Antibody mutations at the interface with a KTSC domain-containing protein

The target is a KTSC domain-containing protein, or possibly one domain of it, with this sequence: MNLKPVSSSRMNAVGWENNTMFIKFKDGSVYAYMNVSESHYIDFINSPSLGSALARFDKIHPYHRV

Its site is a largely helical surface mixing charged and nonpolar side chains. The binder is an antibody Fv, numbered sequentially along each chain, and starts as: VH: QVQLVESGGGLVQPGGSLRLSCAASGLIFSDYLFNWVRQAPGKGLEWVSVITLSGNAYYADSVKGRFTISRHNSKNTLYLEMNSLRPEDTAVYYCARFLSVTIFGMGVWGQGTTVTVSS VL: DIQLTQSPSSLSASVGDRVTITCQASQDIGDFLNWYQQKPGKAPKLLIYDATNLHTGVPSRFSASGSGTDFTFTISSLQPEDIATYYCQHNYLSREITFTFGGGTKVEIK

A model of the two together, with the target as the first chain:
């Protein structure tokens, strides 16, 4: 899976595959967000603030460290 | 065109129960979070509850333990079950949808249904 | 528990006037604040989300600014159709989710 670089104070890159969004943070950790449709992933990456979008995803989607 | 239509309001005695429905159309219902918001006569807006895509629910303290929000995705319908009703629950009840999973502004509203709790 | 205090609770202004409403949060809520308009007998309408973003179809005379605890909503030139009550509302995600509204500001024409 190829992660796309992003501009964010906390995140280096994000990706999506199989209804799962992956985030690589600047500290090197990788998290998988479950049950993320492609349309929700597109909403995420087009958000004006990825930090704010992530705060909302943390309440909506189950996630775990990879 | 996205529409939300509430129903199920009416007159009920204190201690009674009522179930409100919010029928949604013109959207992929399962993609969104939904809220209930109420407004007592002559008063301001009061947030009541939100339900997430996965069915997790959160409530204002004033209704915890008495109200239950739920969703039926295949019916495109949001519900609010209200138990142990009190006169202060008298209000117009609105259902409202957030714009998206990343924008928690309520951009789509129903027209409301009126609940009156009175002897 | 996050409280929002709107000021003023009501105001009267003339058509063409600049109108300013403030909303103060009891703690830092970042940019997680929305503004709504409600006309008598109608459902609220979202005007501004996440502190500064104008919702689709909202006239450009409406704007807002602020972050943290202090937020300002402005109508640059009041129109007769802007008679309404205006509410701020936060969507800050703390340990408990509550999406509290401010008390509202009733705007009338002199």
């Amino acid at each position: 899976m190829n992660l796309k670089p992003v501009s964010s104070s906390r995140m280096n890159a994000v990706g999506w595959e199989n209804n799962t969004m992956f985030i690589k943070f600047k500290d090197g950790s990788v998290y998988a967000y479950m049950n993320v449709s492609e349309s929700h992933y597109i909403d995420f990456i087009n958000s004006p603030s990825l930090g704010s979008a992530l705060a909302r995803f943390d309440k909506i989607h189950p996630y775990h460290r990879v | 065109q996205v529409q939300l239509v509430e129903s199920g309001g009416g007159l009920v005695q204190p201690g009674g129960s009522l179930r409100l429905s919010c029928a949604a159309s013109g959207l992929i219902f399962s993609d969104y979070l939904f809220n209930w918001v109420r407004q007592a006569p002559g008063k301001g807006l009061e947030w009541v509850s939100v339900i997430t895509l996965s069915g997790n629910a959160y409530y204002a303290d004033s209704v915890k333990g008495r109200f239950t929000i739920s969703r039926h995705n295949s019916k495109n319908t949001l519900y609010l079950e209200m138990n142990s009703l009190r006169p202060e629950d008298t209000a117009v009840y609105y259902c409202a949808r957030f714009l998206s999973v990343t924008i928690f502004g309520m951009g789509v509203w129903g027209q409301g249904t009126t609940v009156t709790v009175s002897s | 528990d996050i409280q929002l205090t709107q000021s003023p609770s009501s105001l009267s202004a003339s058509v063409g006037d600049r109108v300013t409403i403030t909303c103060q949060a009891s703690q830092d809520i970042g940019d997680f604040l929305n503004w709504y308009q409600q006309k008598p007998g109608k459902a609220p309408k979202l005007l501004i989300y996440d502190a500064t973003n104008l919702h689709t179809g909202v006239p450009s005379r409406f704007s807002a600014s602020g972050s943290g605890t202090d937020f300002t909503f402005t109508i640059s030139s009041l129109q007769p159709e802007d008679i309404a009550t205006y509410y701020c509302q936060h969507n800050y995600l703390s340990r408990e989710i509550t999406f509290t509204f401010g008390g509202g500001t009733k705007v009338e024409i002199k």

Every structure and binding effect described here is predicted by computation, not measured. Each mutant is made from the running best and compared with it.

The first mutant combines heavy-chain L33M and V101F with light-chain L93I and R95K. On the target, L33 touches I60, V101 lies against H40, F57 and I60, L93 meets R56 and K59, and R95 only grazes K59. The predicted effect is negative, and the starting design stays. No reliable binding mode emerges; crowding by phenylalanine is plausible, but no mutation is isolated.

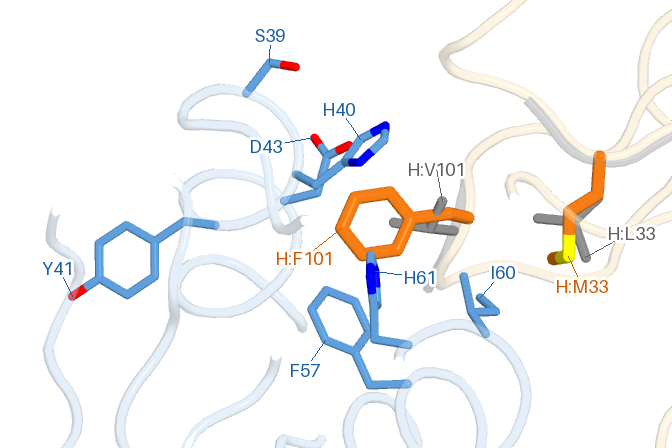
Heavy-chain V101F and L33M overlaid on the earlier pose near target H40, F57 and I60, with old side chains gray, new ones orange and target residues blue. Here and below, any dashes link polar atoms that lie close in one sampled model; the text follows the consensus of the predictions, so the two can differ.

Heavy-chain T102V alters a CDR-H3 threonine that rests against target D43, A53 and F57 and has a backbone hydrogen bond to R56. The predicted effect is positive, and V102 is carried forward. Valine keeps the same contacts. Exchanging a hydroxyl for a methyl preserves the shape and probably suits the nonpolar A53 and F57 better.

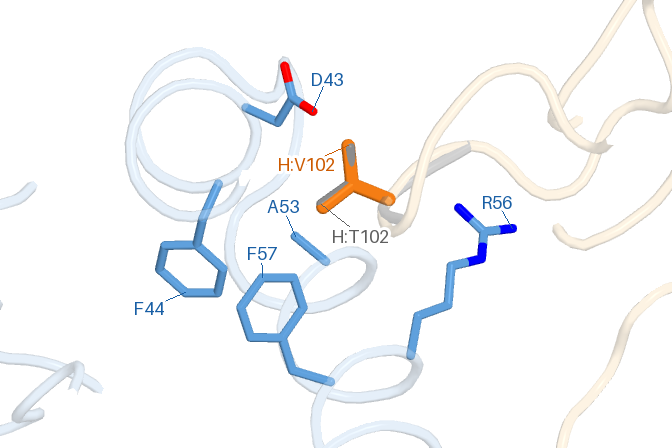
Heavy-chain T102V among target D43, F44, A53, R56 and F57.

Heavy-chain F98L is paired with light-chain S94G. F98 has no persistent target contact, while S94 hydrogen-bonds to target K59 through the backbone. The pair has a positive predicted effect and joins the running best. L98 still makes no lasting contact and G94 keeps the bond, while heavy-chain D31 and F104 stop packing against target H40 and I60, respectively. These contacts do not explain the gain.

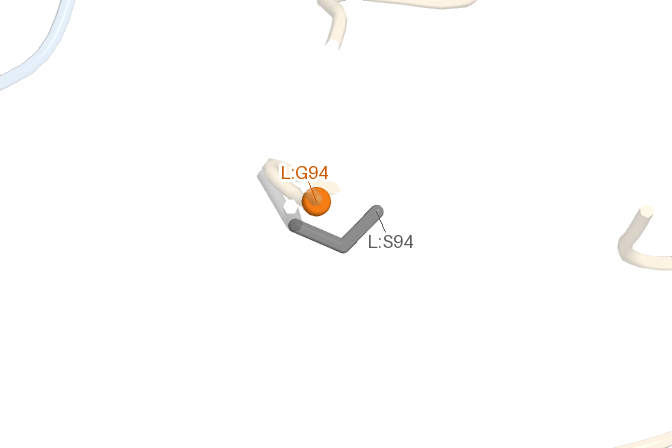
Light-chain S94G, with no target residue close enough to draw.

Light-chain L93F replaces a CDR-L3 leucine now touching target A55, R56 and K59. Its predicted effect is negative, so leucine stays. Phenylalanine keeps R56 and K59 but loses A55, while heavy-chain L53 gains target H40. A flat ring may fit here less closely than a branched chain.

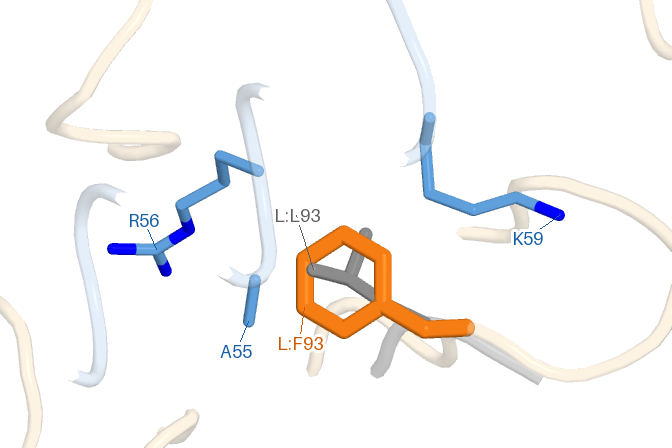
Light-chain L93F beside target A55, R56 and K59.

Heavy-chain F104I changes a CDR-H3 ring lying against target R56. The predicted effect is strongly negative, and the mutation is dropped. The complex cannot be modelled with confidence. An aromatic face can interact favorably with arginine's positive charge, which isoleucine presumably cannot replace.

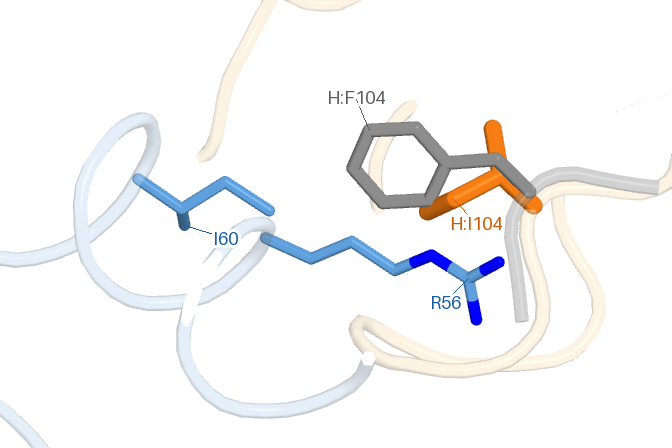
Heavy-chain F104I near target R56 and I60.

Light-chain D50W substitutes a CDR-L2 aspartate that forms a salt bridge with target R56. This mutant is set aside, with a large negative predicted effect and no dependable pose. The bulky indole may be hard to accommodate, and nothing makes up for the lost charge.

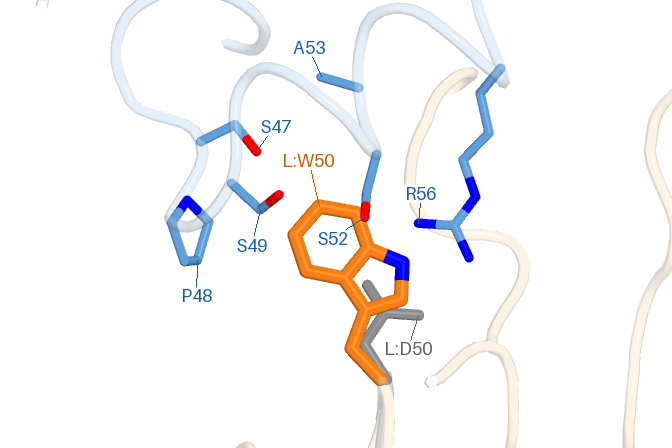
Light-chain D50W overlaid on the earlier pose near target S47, P48, S49, S52 and R56.

Heavy-chain F104L comes with light-chain L93D. Both original residues contact target R56, and L93 also reaches A55 and K59. The predicted effect is strongly negative, and neither is kept. The pose is uncertain. Losing the ring may matter, as with F104I, but so may placing a charge where leucine packed.

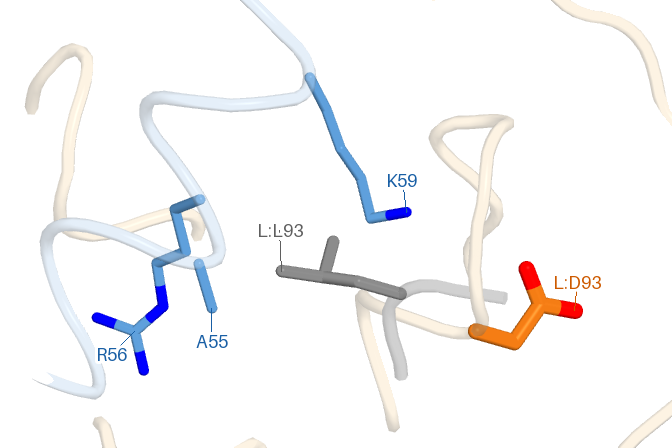
Light-chain L93D near target A55, R56 and K59.

Heavy-chain D31E lengthens a CDR-H1 aspartate that hydrogen-bonds to target S39 and, through the backbone, to H40. Here the predicted effect is positive, and E31 is retained. Glutamate keeps the H40 bond and hydrogen-bonds to S37 in place of S39. Its extra methylene probably gives the carboxylate better reach along this polar edge.

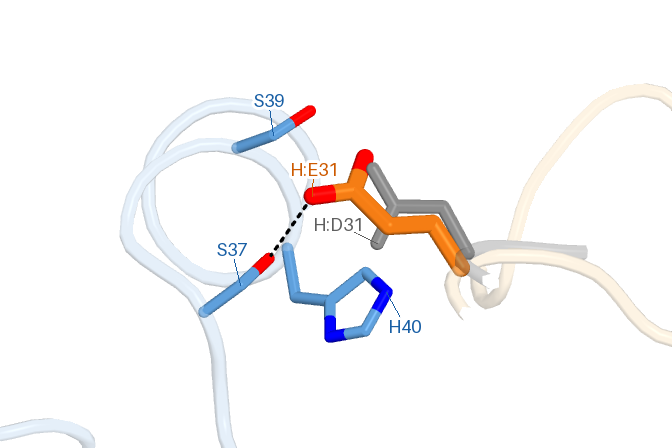
Heavy-chain D31E beside target S37, S39 and H40.

Heavy-chain N56D is combined with light-chain D50Y, N53Y and N91E. Neither N56 nor N53 contacts the target consistently; D50 forms the salt bridge with target R56, and N91 hydrogen-bonds to that arginine. Together they have a positive predicted effect and define the new running best.

Light-chain E91 now supplies a salt bridge to R56. Y50 hydrogen-bonds to target S47 and lies against P48, S49, S52 and R56, Y53 meets P48, and heavy-chain D56 still has no regular contact. Heavy-chain S100, V102 and F104 gain target D43, F44 and I60, respectively, although V102 loses its backbone bond and light-chain L93 loses A55. Relocating the acid plausibly frees position 50 to cover the target loop, but no mutation can be credited alone.

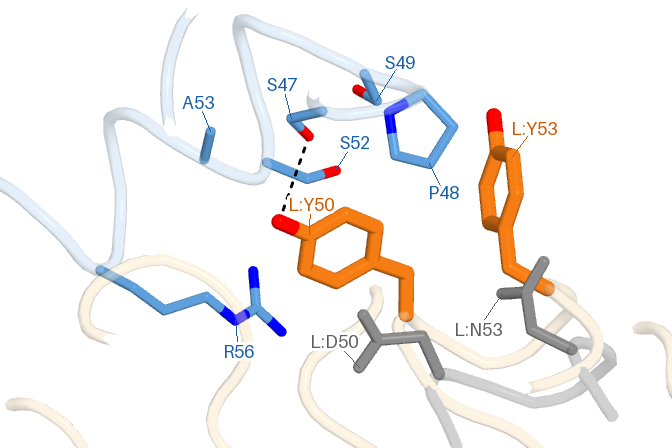
Light-chain D50Y and N53Y near target S47, P48, S49, S52 and R56.

Heavy-chain V101H changes the CDR-H3 valine seated against target H40, F57 and I60. The predicted effect is strongly negative, so valine remains. Histidine trades I60 for H61 and neighboring V102 loses target D43, though light-chain Y53 gains S49. The larger, polar ring probably fits this partly nonpolar recess poorly.

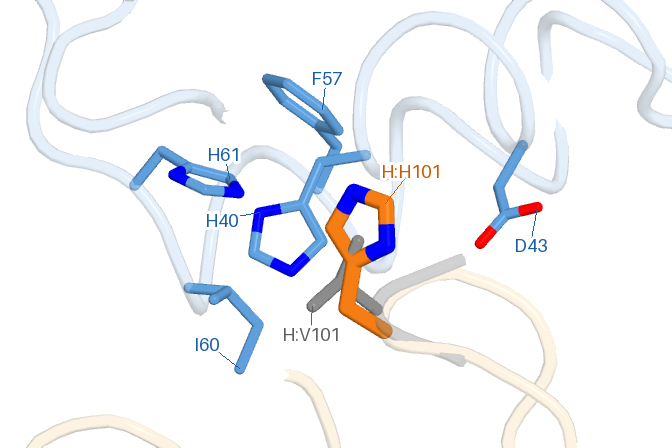
Heavy-chain V101H among target H40, D43, F57, I60 and H61.

Heavy-chain V101W puts tryptophan in place of the same valine, next to target H40, F57 and I60. A large negative predicted effect rules it out, and no convincing pose is found. Alongside the histidine and phenylalanine mutants, this suggests limited room.

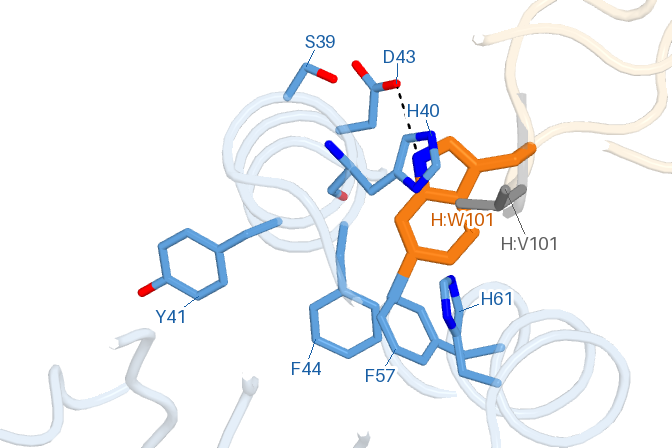
Heavy-chain V101W near target H40, F44, F57 and H61.

Heavy-chain L33H replaces a CDR-H1 leucine touching target I60. The predicted effect is negative, leaving the running best unchanged. Histidine still meets I60, but heavy-chain V101 no longer does, and the hydrogen bonds from heavy-chain E31 to S37 and light-chain L93 to K59 disappear. A polar ring is probably a poorer partner for isoleucine.

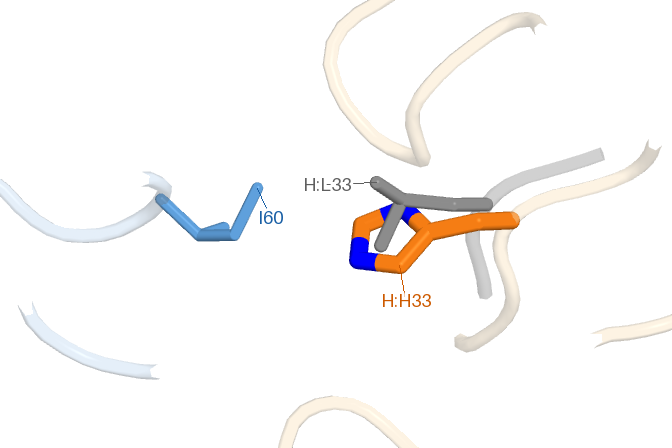
Heavy-chain L33H beside target I60.

Heavy-chain L53R accompanies light-chain F32W. L53 now contacts target I60, and F32 rests on A55 and R56. Their predicted effect is strongly negative, and both are discarded. R53 hydrogen-bonds to target H61 and the N35 backbone and touches H40 and I60, while W32 exchanges A55 for S52. Despite some gains elsewhere, heavy-chain E31 loses target S37, V102 loses F44, and light-chain D31 loses S52. The larger side chains may displace their neighbors.

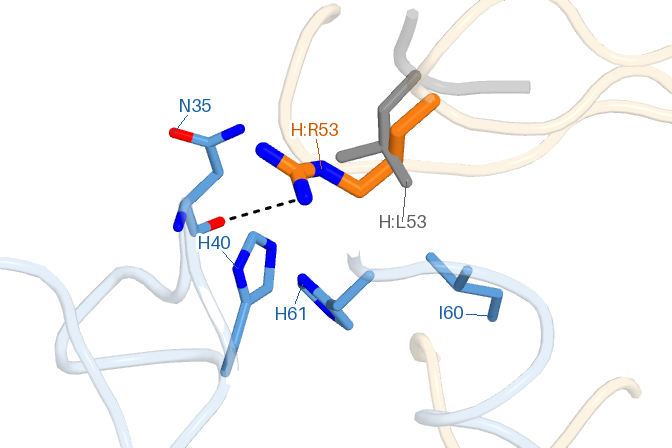
Heavy-chain L53R near target N35, H40, I60 and H61.

Light-chain Y50D and E91P alter the tyrosine spanning target S47, P48, S49, S52 and R56, and the glutamate paired with R56. The pair is not adopted, as its predicted effect is strongly negative. D50 regains its salt bridge but leaves the loop, P91 has no stable contact, and light-chain D31 loses its bonds to S52 and R56. The restored bridge apparently cannot offset these losses.

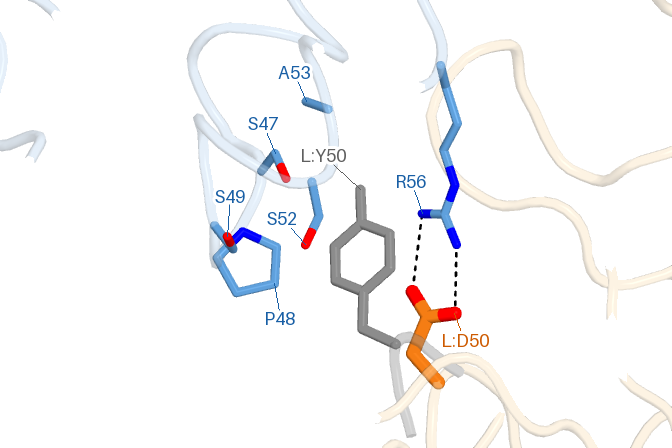
Light-chain Y50D near target S47, P48, S49, S52 and R56.

Heavy-chain L33G and V102M are combined with light-chain D31L and G94H. On the target, L33 touches I60; V102 meets D43, F44, A53 and F57; D31 hydrogen-bonds to S52 and R56 and pairs with the latter's charge; and G94 has a backbone bond to K59. The predicted effect is strongly negative, and none is kept. With no trustworthy pose, lost packing, lost charge and added bulk all remain possible causes.

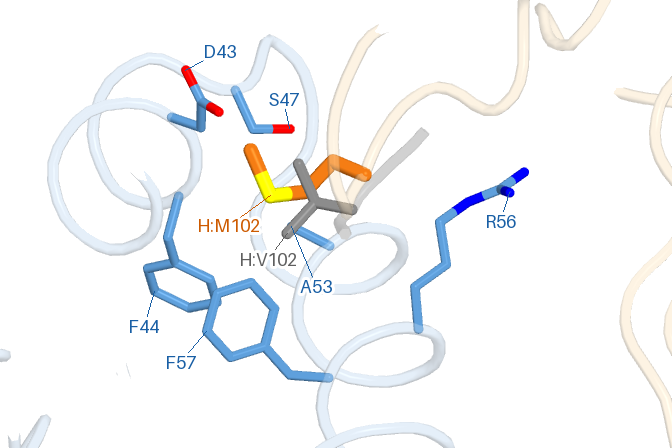
Heavy-chain V102M near target D43, F44, A53, R56 and F57.

Heavy-chain V102I adds a carbon to the valine nestled against target D43, F44, A53 and F57. The predicted effect is strongly negative, and valine is retained. Isoleucine keeps these contacts and reaches S47, but heavy-chain S100 loses D43, and light-chain Y50 and L93 lose their hydrogen bonds to S47 and K59. Even this small addition seems to overfill the space.

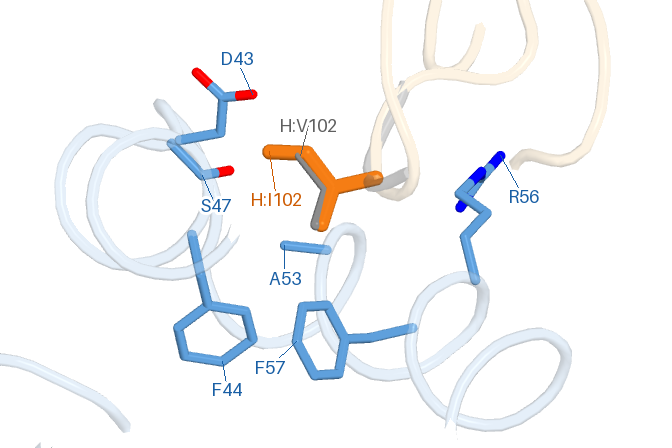
Heavy-chain V102I among target D43, F44, S47, A53 and F57.

The best design overall carries heavy-chain D31E, N56D, F98L and T102V with light-chain D50Y, N53Y, N91E and S94G. It is predicted to be far better than the start, with a confidently modelled interface. Its sequence is: VH: QVQLVESGGGLVQPGGSLRLSCAASGLIFSEYLFNWVRQAPGKGLEWVSVITLSGDAYYADSVKGRFTISRHNSKNTLYLEMNSLRPEDTAVYYCARLLSVVIFGMGVWGQGTTVTVSS VL: DIQLTQSPSSLSASVGDRVTITCQASQDIGDFLNWYQQKPGKAPKLLIYYATYLHTGVPSRFSASGSGTDFTFTISSLQPEDIATYYCQHEYLGREITFTFGGGTKVEIK

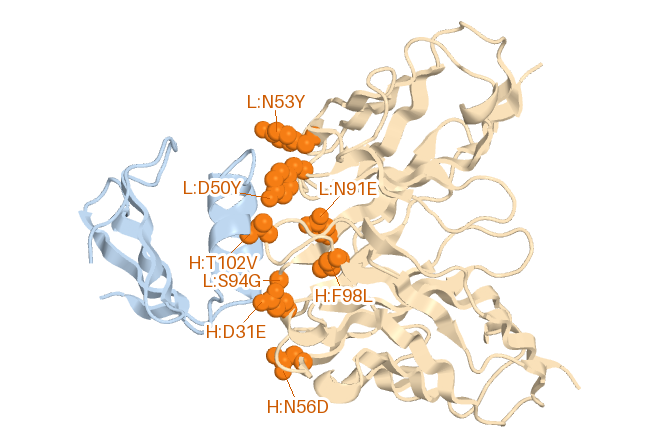
The final complex, with the target pale blue, the binder pale orange and side chains that differ from the start as orange spheres.

For this target, the predictions favor compact nonpolar side chains around F57 and I60: valines at heavy-chain 101 and 102, supported by leucines at 33 and 53. They favor surrounding target R56 with acids, light-chain D31 and E91, and aromatic rings, heavy-chain F104 and light-chain F32 and Y50. Light-chain Y50 and Y53 also cover the target loop around P48, although their benefit is seen only in combination with other mutations. At the edges, heavy-chain E31 suits target S37, S39 and H40, while light-chain L93 and G94 hold K59 through backbone bonds.

The predictions argue against rings at heavy-chain 101, anything larger than valine at 102, histidine at 33 and an aliphatic residue at 104, and against phenylalanine at light-chain 93 or tryptophan at 50. New contacts are not enough when they come at the expense of neighboring ones.